# Fitting a minibinder to a plant protein-disulfide reductase

This site poses a problem of mixed chemistry. Leucines, valine and phenylalanines offer a nonpolar surface, while nearby aspartates and glutamates need water or polar partners. A binder must accommodate both.

The target is a protein-disulfide reductase from Pentapetalae, possibly a single domain: MANVEVDCDSHDLISLLSFEERDFLVRNNGDQLKISNLSGKTVGLYFSGSWCGPCCHFTPTLVEVYEELLPKGDFEVVFISSDINDESFNGYFAKMPWLAVPFTDSETQKRLKNLFKVRGIPHLVILDPNGKVLTNDGKSSAATLESCLRLEFFG

The starting design is a 64-residue minibinder with two helices: NDDEDDRRYLRLLFLAFLLRMYLHMKRFQAGNYSEEERRRFMREARRIFRDYMERYERFRRRRQ

Co-folded model of the target and the binder:
């Protein structure tokens, strides 16, 4: 069933980001953060990888935006890696001040890429505090949603 | 190729701008505000837009 009028998909963040016994995300210093701590926040799912030139170009910009938005406490980013080994993942993640799905959880990384139809990286999904998809990379399938956001912001 | 990479970067730059504006507006929505508070809100909204335009123009010039 291809209902495409409005992307009103909502996701439970714990179900979305956990796998089996893992109920946490990681910072680049190894600290673990319970996924439940994302409750009430707008969340960016950032699909990226160290081998990707445009990703490496965009990541510093996203860091600047993140640091601007961070002090209010209502925004978070979760890195979903396409890196092929632990060394590359850790080297790239060291540049990111936010959270990541642990590299060892390849199942969650694969599932999220399939769920959000990630065909190439970098790719950014924004979820509102209730887990509703505000945008899925602003692509043609989300063009109507982007127009609605513009009208709401500028209209 | 370089053109496709540029389009992806600019798309995400625009999405980052929309995100900043969306959160700024949500943070303002919930109340009665003094005229001074409304002026600060509008000043910040204009700053967010100007910053986006400056980043867009800087990127465009480097790729020319």

All structures and changes in binding here are computed, not measured. Each candidate is made from, and compared with, the best design so far, called the incumbent. Mutated residues belong to the binder, and the partners they touch belong to the target.

## Leu23 to Val, Met25 to Arg

Leu23 packs against target Thr42, Leu69 and Phe75, and Met25 against Phe153. How is this candidate predicted to bind relative to the incumbent?

Result: Much more weakly. Valine keeps only Leu69, while arginine contacts Cys148, Leu149 and Phe153. Shorter reach and a charge among nonpolar groups may both cost.

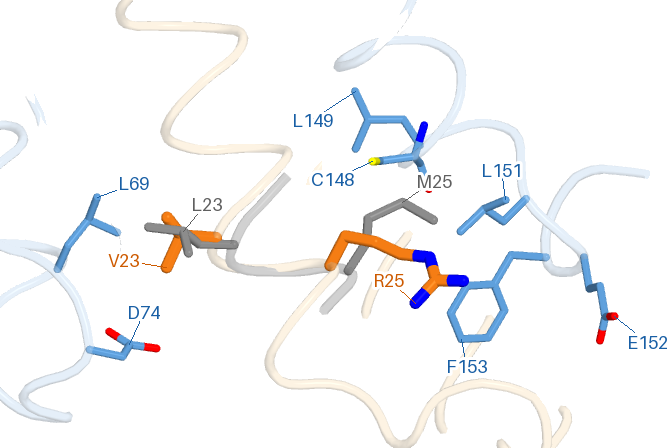
Leu23 to Val and Met25 to Arg near target Leu69, Cys148 and Phe153, with old side chains gray, new ones orange and target residues blue. Each close-up shows one of several predicted models, with close polar atoms joined by dashes; some don't hold up in repeat predictions, and the text doesn't count them.

## Tyr22 to Leu, Arg63 to Asn

Tyr22 rests on target Leu134; Arg63 has no steady partner. What affinity change is expected?

Result: A large decrease, with no reliable pose. Losing the tyrosine is the likelier cause, since it sits in the interface.

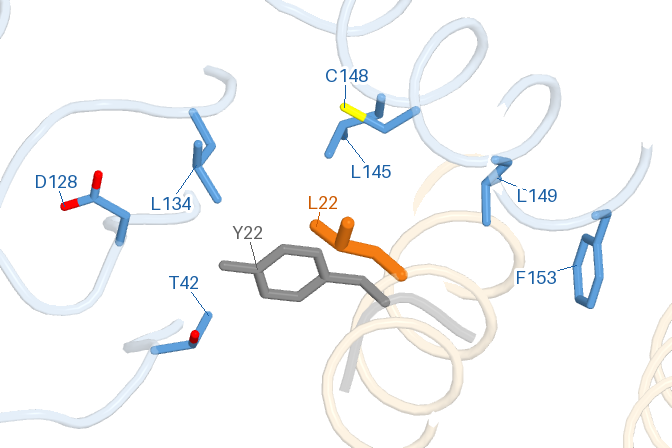
Tyr22 to Leu near target Leu134 and Leu145.

## Tyr9 to Asn, Leu12 to Trp

Tyr9 touches target His57 and Phe58; Leu12 touches Phe58 and Pro122. Would the candidate be predicted to bind less well?

Result: Yes, far less well, and its placement is uncertain. Asparagine may cover too little surface, or tryptophan may crowd it.

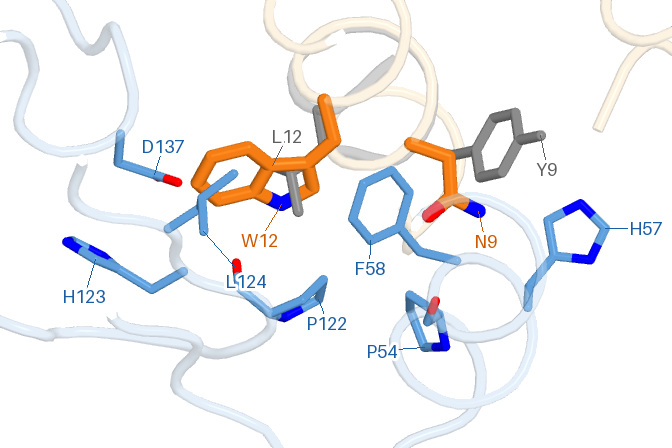
Tyr9 to Asn and Leu12 to Trp, overlaid on the earlier pose, near target His57, Phe58 and Pro122.

## Phe17 to Thr, Arg55 to Gln

Phe17 lacks steady target contact; Arg55 forms a salt bridge with Glu64. Predicted gain, loss or no change?

Result: A large loss, without a dependable pose. Glutamine cannot pair charges, and threonine may weaken the binder's helix.

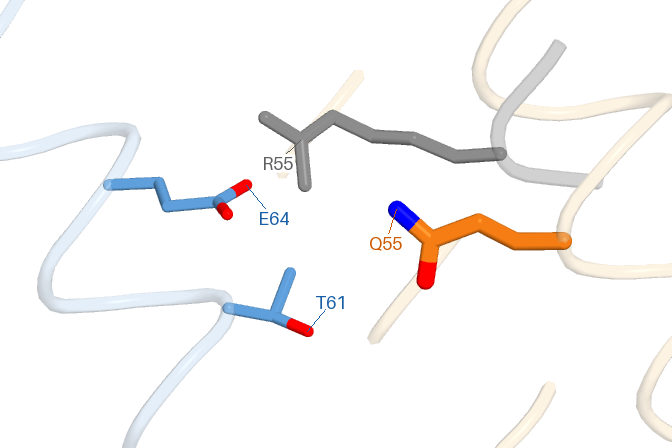
Arg55 to Gln near target Thr61 and Glu64.

## Arg8 to Lys, Phe59 to Leu

Arg8 grazes target Ile121; Phe59 has no steady partner. Would these mutations be a predicted gain or loss?

Result: A large loss. Lysine hydrogen-bonds to Pro122's backbone, but binder Arg47 and Arg55 lose their salt bridges, perhaps because the second helix shifts.

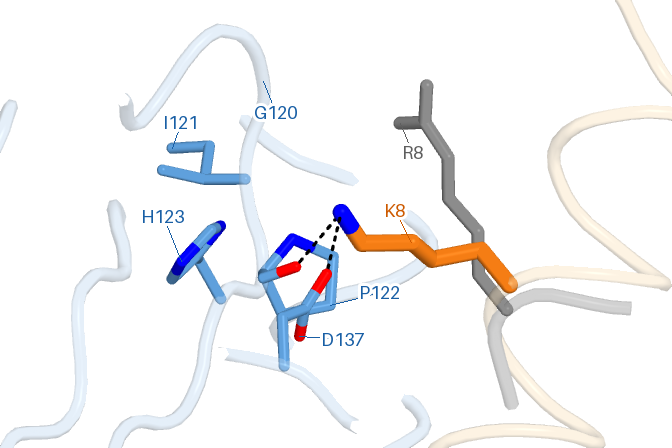
Arg8 to Lys near target Ile121 and Pro122.

## Tyr22 to Phe, Arg47 to Lys

Tyr22 lies against target Leu134, and Arg47 pairs with Glu68. How does predicted binding compare with the incumbent's?

Result: It is much weaker, with no trustworthy pose. Ring and charge survive, so the hydroxyl or arginine's reach may matter.

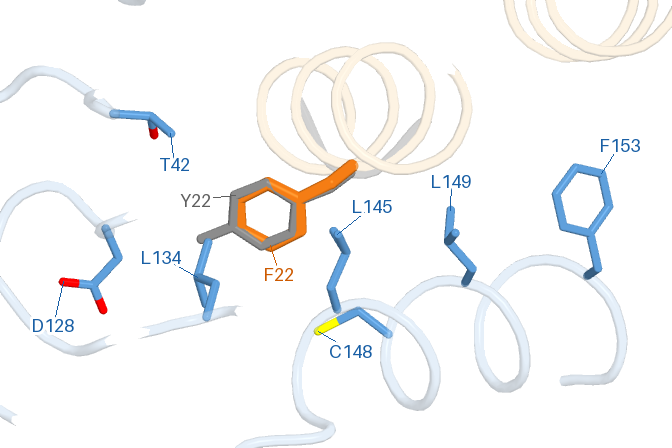
Tyr22 to Phe near target Asp128 and Leu134.

## Leu19 to Val, Phe59 to Val

Leu19 meets target Leu69, Phe75 and Ile126; Phe59 makes no lasting contact. What is the expected affinity change?

Result: A large decrease. Val19 misses Leu69, probably underfilling this nonpolar patch. Val59 finds no partner, though it could disturb the fold.

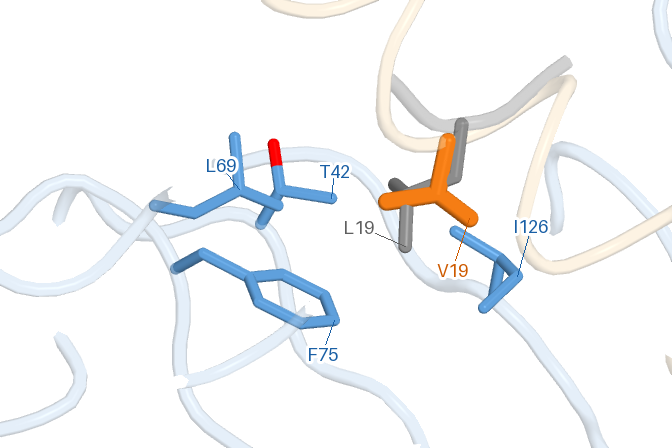
Leu19 to Val near target Leu69, Phe75 and Ile126.

## Leu15 to Ile, Gln29 to Lys

Leu15 sits against target Asp137 and Gly138; Gln29 has no steady partner. Is the candidate predicted to bind less well?

Result: No, better, and it becomes the incumbent. Isoleucine touches Leu124 and Asp137, and lysine forms a salt bridge with Glu152. Either the nonpolar contact or the charge pair could be responsible.

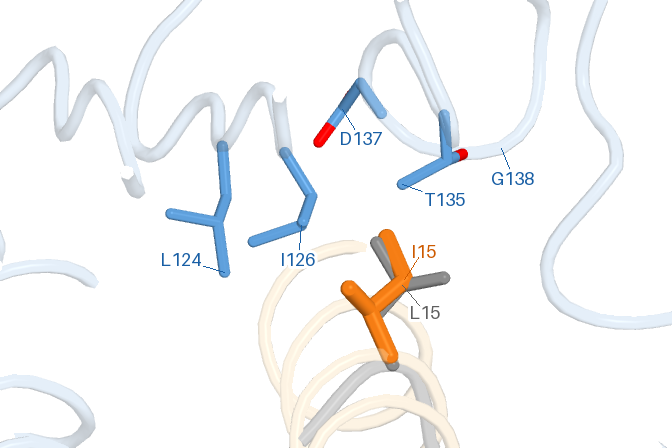
Leu15 to Ile near target Leu124, Asp137 and Gly138.

## Met21 to His, Tyr22 to Phe

Met21 now brushes target Leu149, while Tyr22 touches Leu134 and Leu145. Gain, loss or no change in predicted binding?

Result: A large loss, with the pose unresolved. The hydroxyl is missing again, and polar histidine may suit Leu149 poorly.

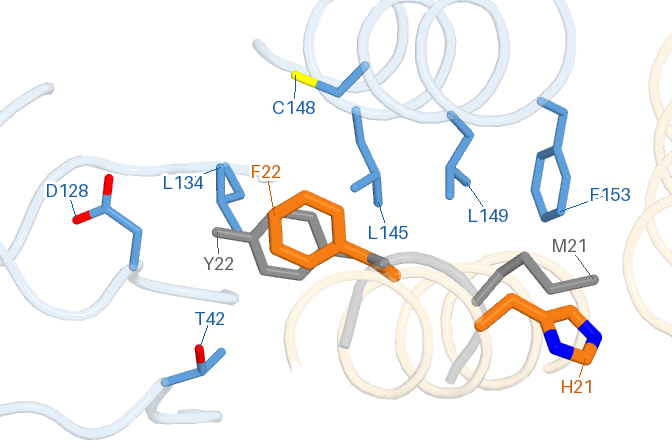
Met21 to His and Tyr22 to Phe near target Leu134, Leu145 and Leu149.

## Asp5 to Glu, Tyr22 to Phe

Asp5 touches target Pro54; Tyr22 touches Leu134 and Leu145. Is a gain or a loss expected?

Result: A large loss. Both keep their partners and phenylalanine adds Cys148, although binder Leu12 and Arg20 lose some packing. Repeated losses with phenylalanine implicate the hydroxyl, but the contacts do not show its role.

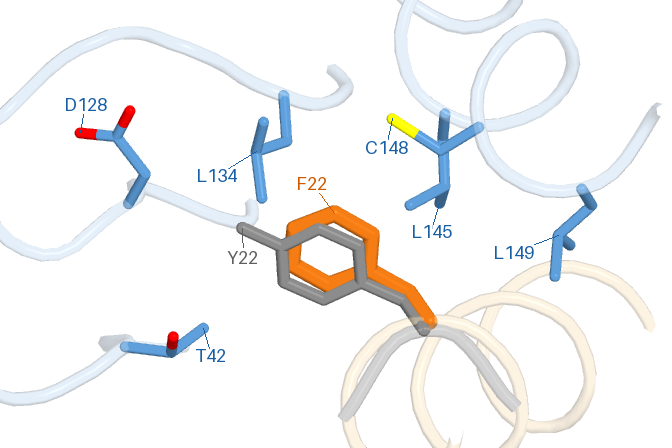
Tyr22 to Phe near target Leu134, Leu145 and Cys148.

## Met21 to Leu, Arg47 to Lys

Met21 lightly touches target Leu149; Arg47 bridges to Glu68. How should this candidate bind in the model, relative to the incumbent?

Result: More weakly. Leucine packs against Leu149, but lysine loses the salt bridge, suggesting that charge alone cannot replace arginine.

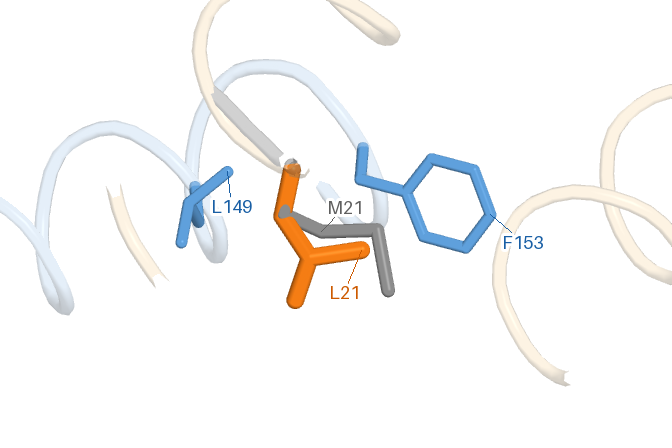
Met21 to Leu near target Leu149 and Phe153.

## Lys26 to Arg, Lys29 to Leu

Lys26 skims target Thr42 and Pro129; Lys29 pairs with Glu152. What happens to expected affinity?

Result: Little or nothing, so the incumbent stays. Arginine packs against Pro129, and leucine loses Glu152. That salt bridge may be worth little, or the mutations may offset each other.

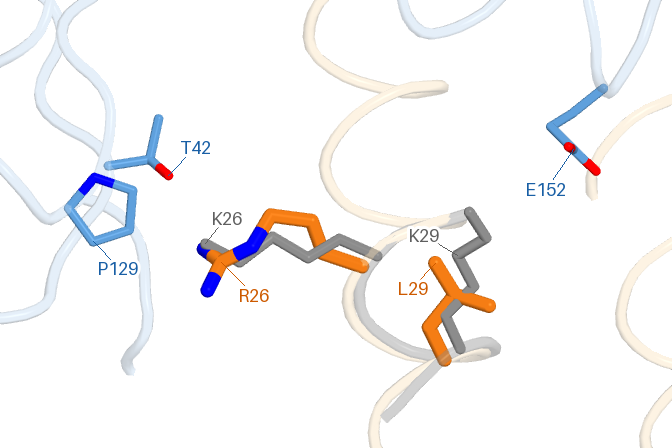
Lys26 to Arg and Lys29 to Leu near target Thr42, Pro129 and Glu152.

## Arg8 to Leu, Met21 to Gly

Arg8 now lies along target Gly120 and Pro122; Met21 grazes Leu149. Would predicted binding be poorer?

Result: Yes, much poorer, with no convincing pose. Leucine removes a charge near target Asp137, and glycine probably destabilizes the helix.

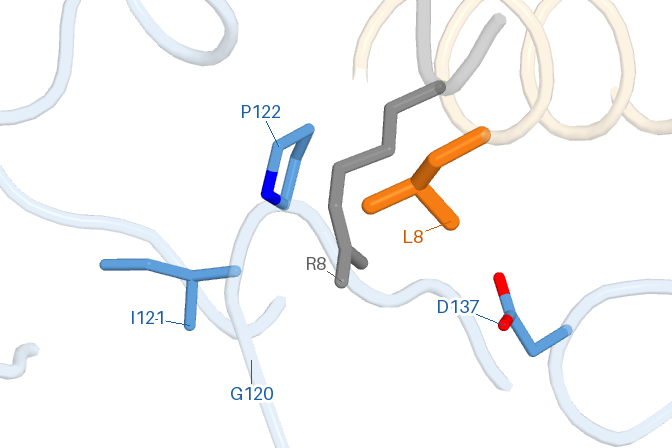
Arg8 to Leu near target Gly120, Pro122 and Asp137.

## Asp5 to Asn, Ile48 to Arg

Asp5 contacts target Pro54; Ile48 just reaches Glu68. Does the model give a gain, loss or no change?

Result: A loss. Asparagine keeps Pro54, but Arg48 finds no partner. Binder Arg47 loses Glu68, possibly displaced by its newly positive neighbour, and Tyr9 loses a hydrogen bond to target Thr61.

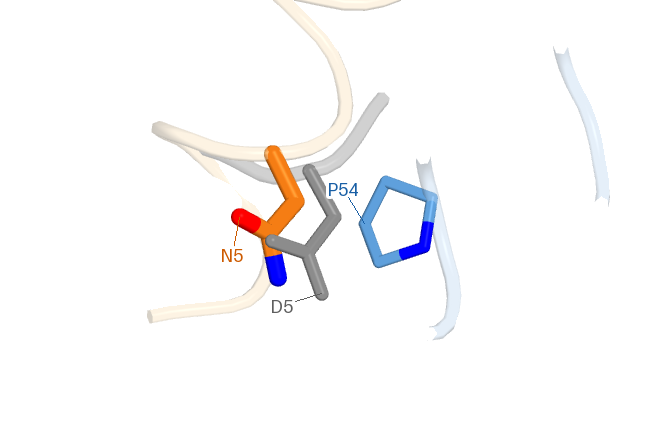
Asp5 to Asn near target Pro54.

## Leu23 to Val, Arg47 to Asn

Leu23 covers target Thr42, Leu69 and Phe75; Arg47 pairs with Glu68. Would this be a computed gain or loss?

Result: A loss. Valine again keeps only Leu69, and asparagine loses Glu68. Both replacements appear too short, and asparagine also lacks the charge.

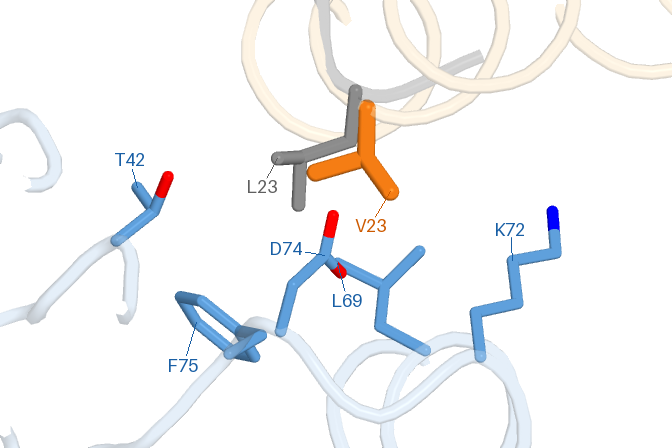
Leu23 to Val near target Thr42, Leu69 and Phe75.

## Leu13 to Ile, Ala45 to Arg

Leu13 brushes target Phe58 and Thr61; Ala45 has no steady contact. How does the candidate's modelled binding compare?

Result: It is weaker. Isoleucine packs against Phe58 and arginine gains no partner. Binder Tyr9 loses its hydrogen bond to Thr61, which may contribute.

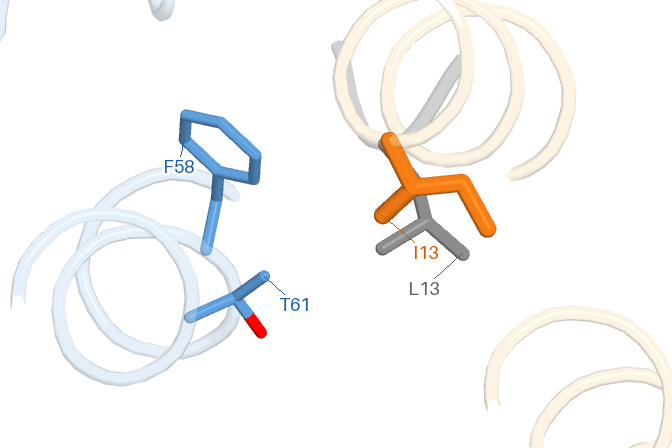
Leu13 to Ile near target Phe58 and Thr61.

## Ile15 to Arg, Leu19 to Val

Ile15 touches target Leu124 and Asp137; Leu19 touches Leu69, Phe75 and Ile126. What affinity change is predicted?

Result: A large decrease, with no settled pose. Despite nearby Asp137, arginine may bury its charge among nonpolar groups, while valine probably underfills its patch again.

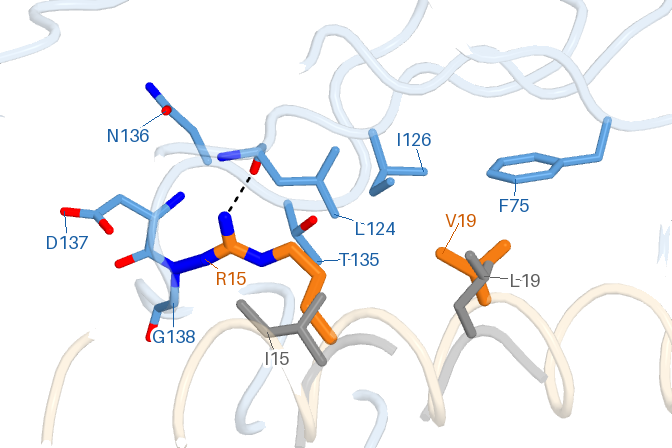
Ile15 to Arg and Leu19 to Val near target Phe75, Leu124, Ile126 and Asp137.

## Arg20 to Tyr, Arg47 to Gln

Both arginines pair with target Glu68, and Arg20 also packs against Val65 and Leu69. Is weaker binding expected?

Result: Yes, much weaker. Tyrosine merely rests against Glu68, and glutamine loses contact. Stripping this acid of both charged partners is the likely cost.

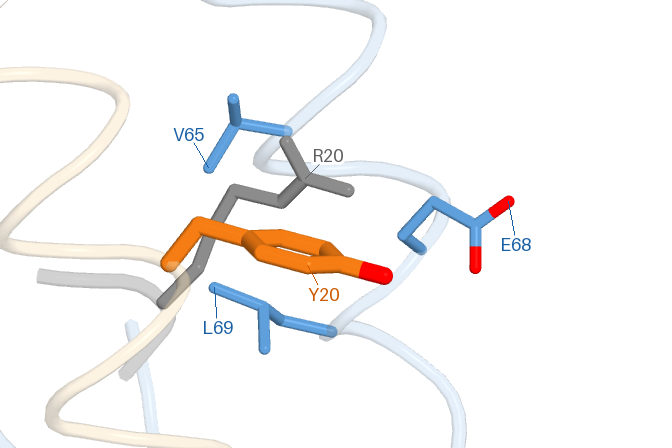
Arg20 to Tyr near target Val65, Glu68 and Leu69.

## Ala16 to Leu, Phe41 to Trp

Ala16 scarcely reaches target Val65; Phe41 has no steady partner. Predicted gain, loss or no change?

Result: A gain, making this the incumbent. Leucine reaches Phe58, Leu62 and Val65, and tryptophan meets Phe153. Binder Arg8 gains a salt bridge with Asp137, though Ile15 loses Leu124. Covering more nonpolar surface probably helps, but neither mutation can be credited alone.

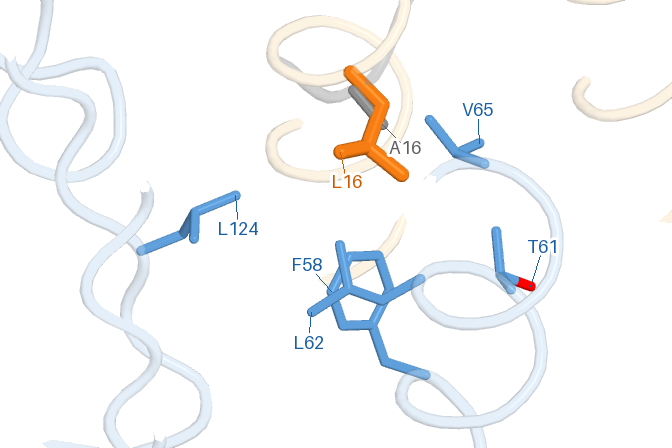
Ala16 to Leu near target Phe58, Leu62 and Val65.

## The resulting design

The best design carries Leu15 to Ile, Ala16 to Leu, Gln29 to Lys and Phe41 to Trp. It is predicted to bind far better than the starting design, with a confidently modelled interface.

Its sequence is: NDDEDDRRYLRLLFILFLLRMYLHMKRFKAGNYSEEERRRWMREARRIFRDYMERYERFRRRRQ

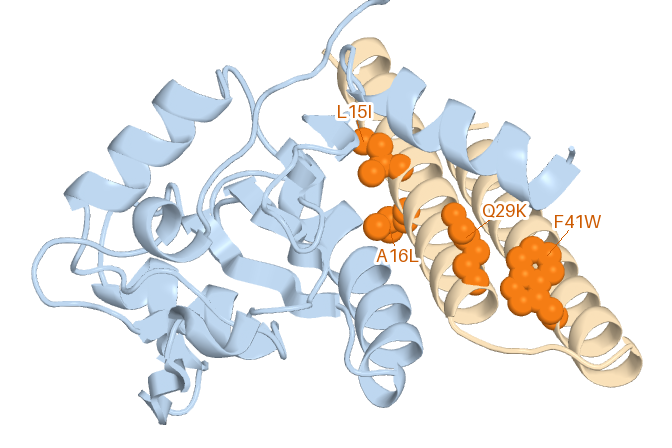
The whole final complex, with the target pale blue, the binder pale orange and the mutated side chains as orange spheres.

## What this target wants

Because mutations came in pairs, preferences at individual positions are inferences. The predictions favor a well-filled nonpolar face on the binder's first helix: leucine at 12 and 16 against target Phe58, isoleucine at 15, and leucine at 19 and 23 against Leu69 and Phe75. They favor tyrosine at binder positions 9 and 22, and tryptophan at 41 on the second helix, against target Phe153.

Around that face, they favor binder arginines facing target acids: 20 and 47 for Glu68, 55 for Glu64, and 8 for Asp137. Lysine at 29 appears more dispensable.

They disfavor shortening binder Leu19 or Leu23, removing Tyr22's hydroxyl, putting charge at position 15, and replacing the arginines that flank Glu68, even when lysine preserves the charge at 47.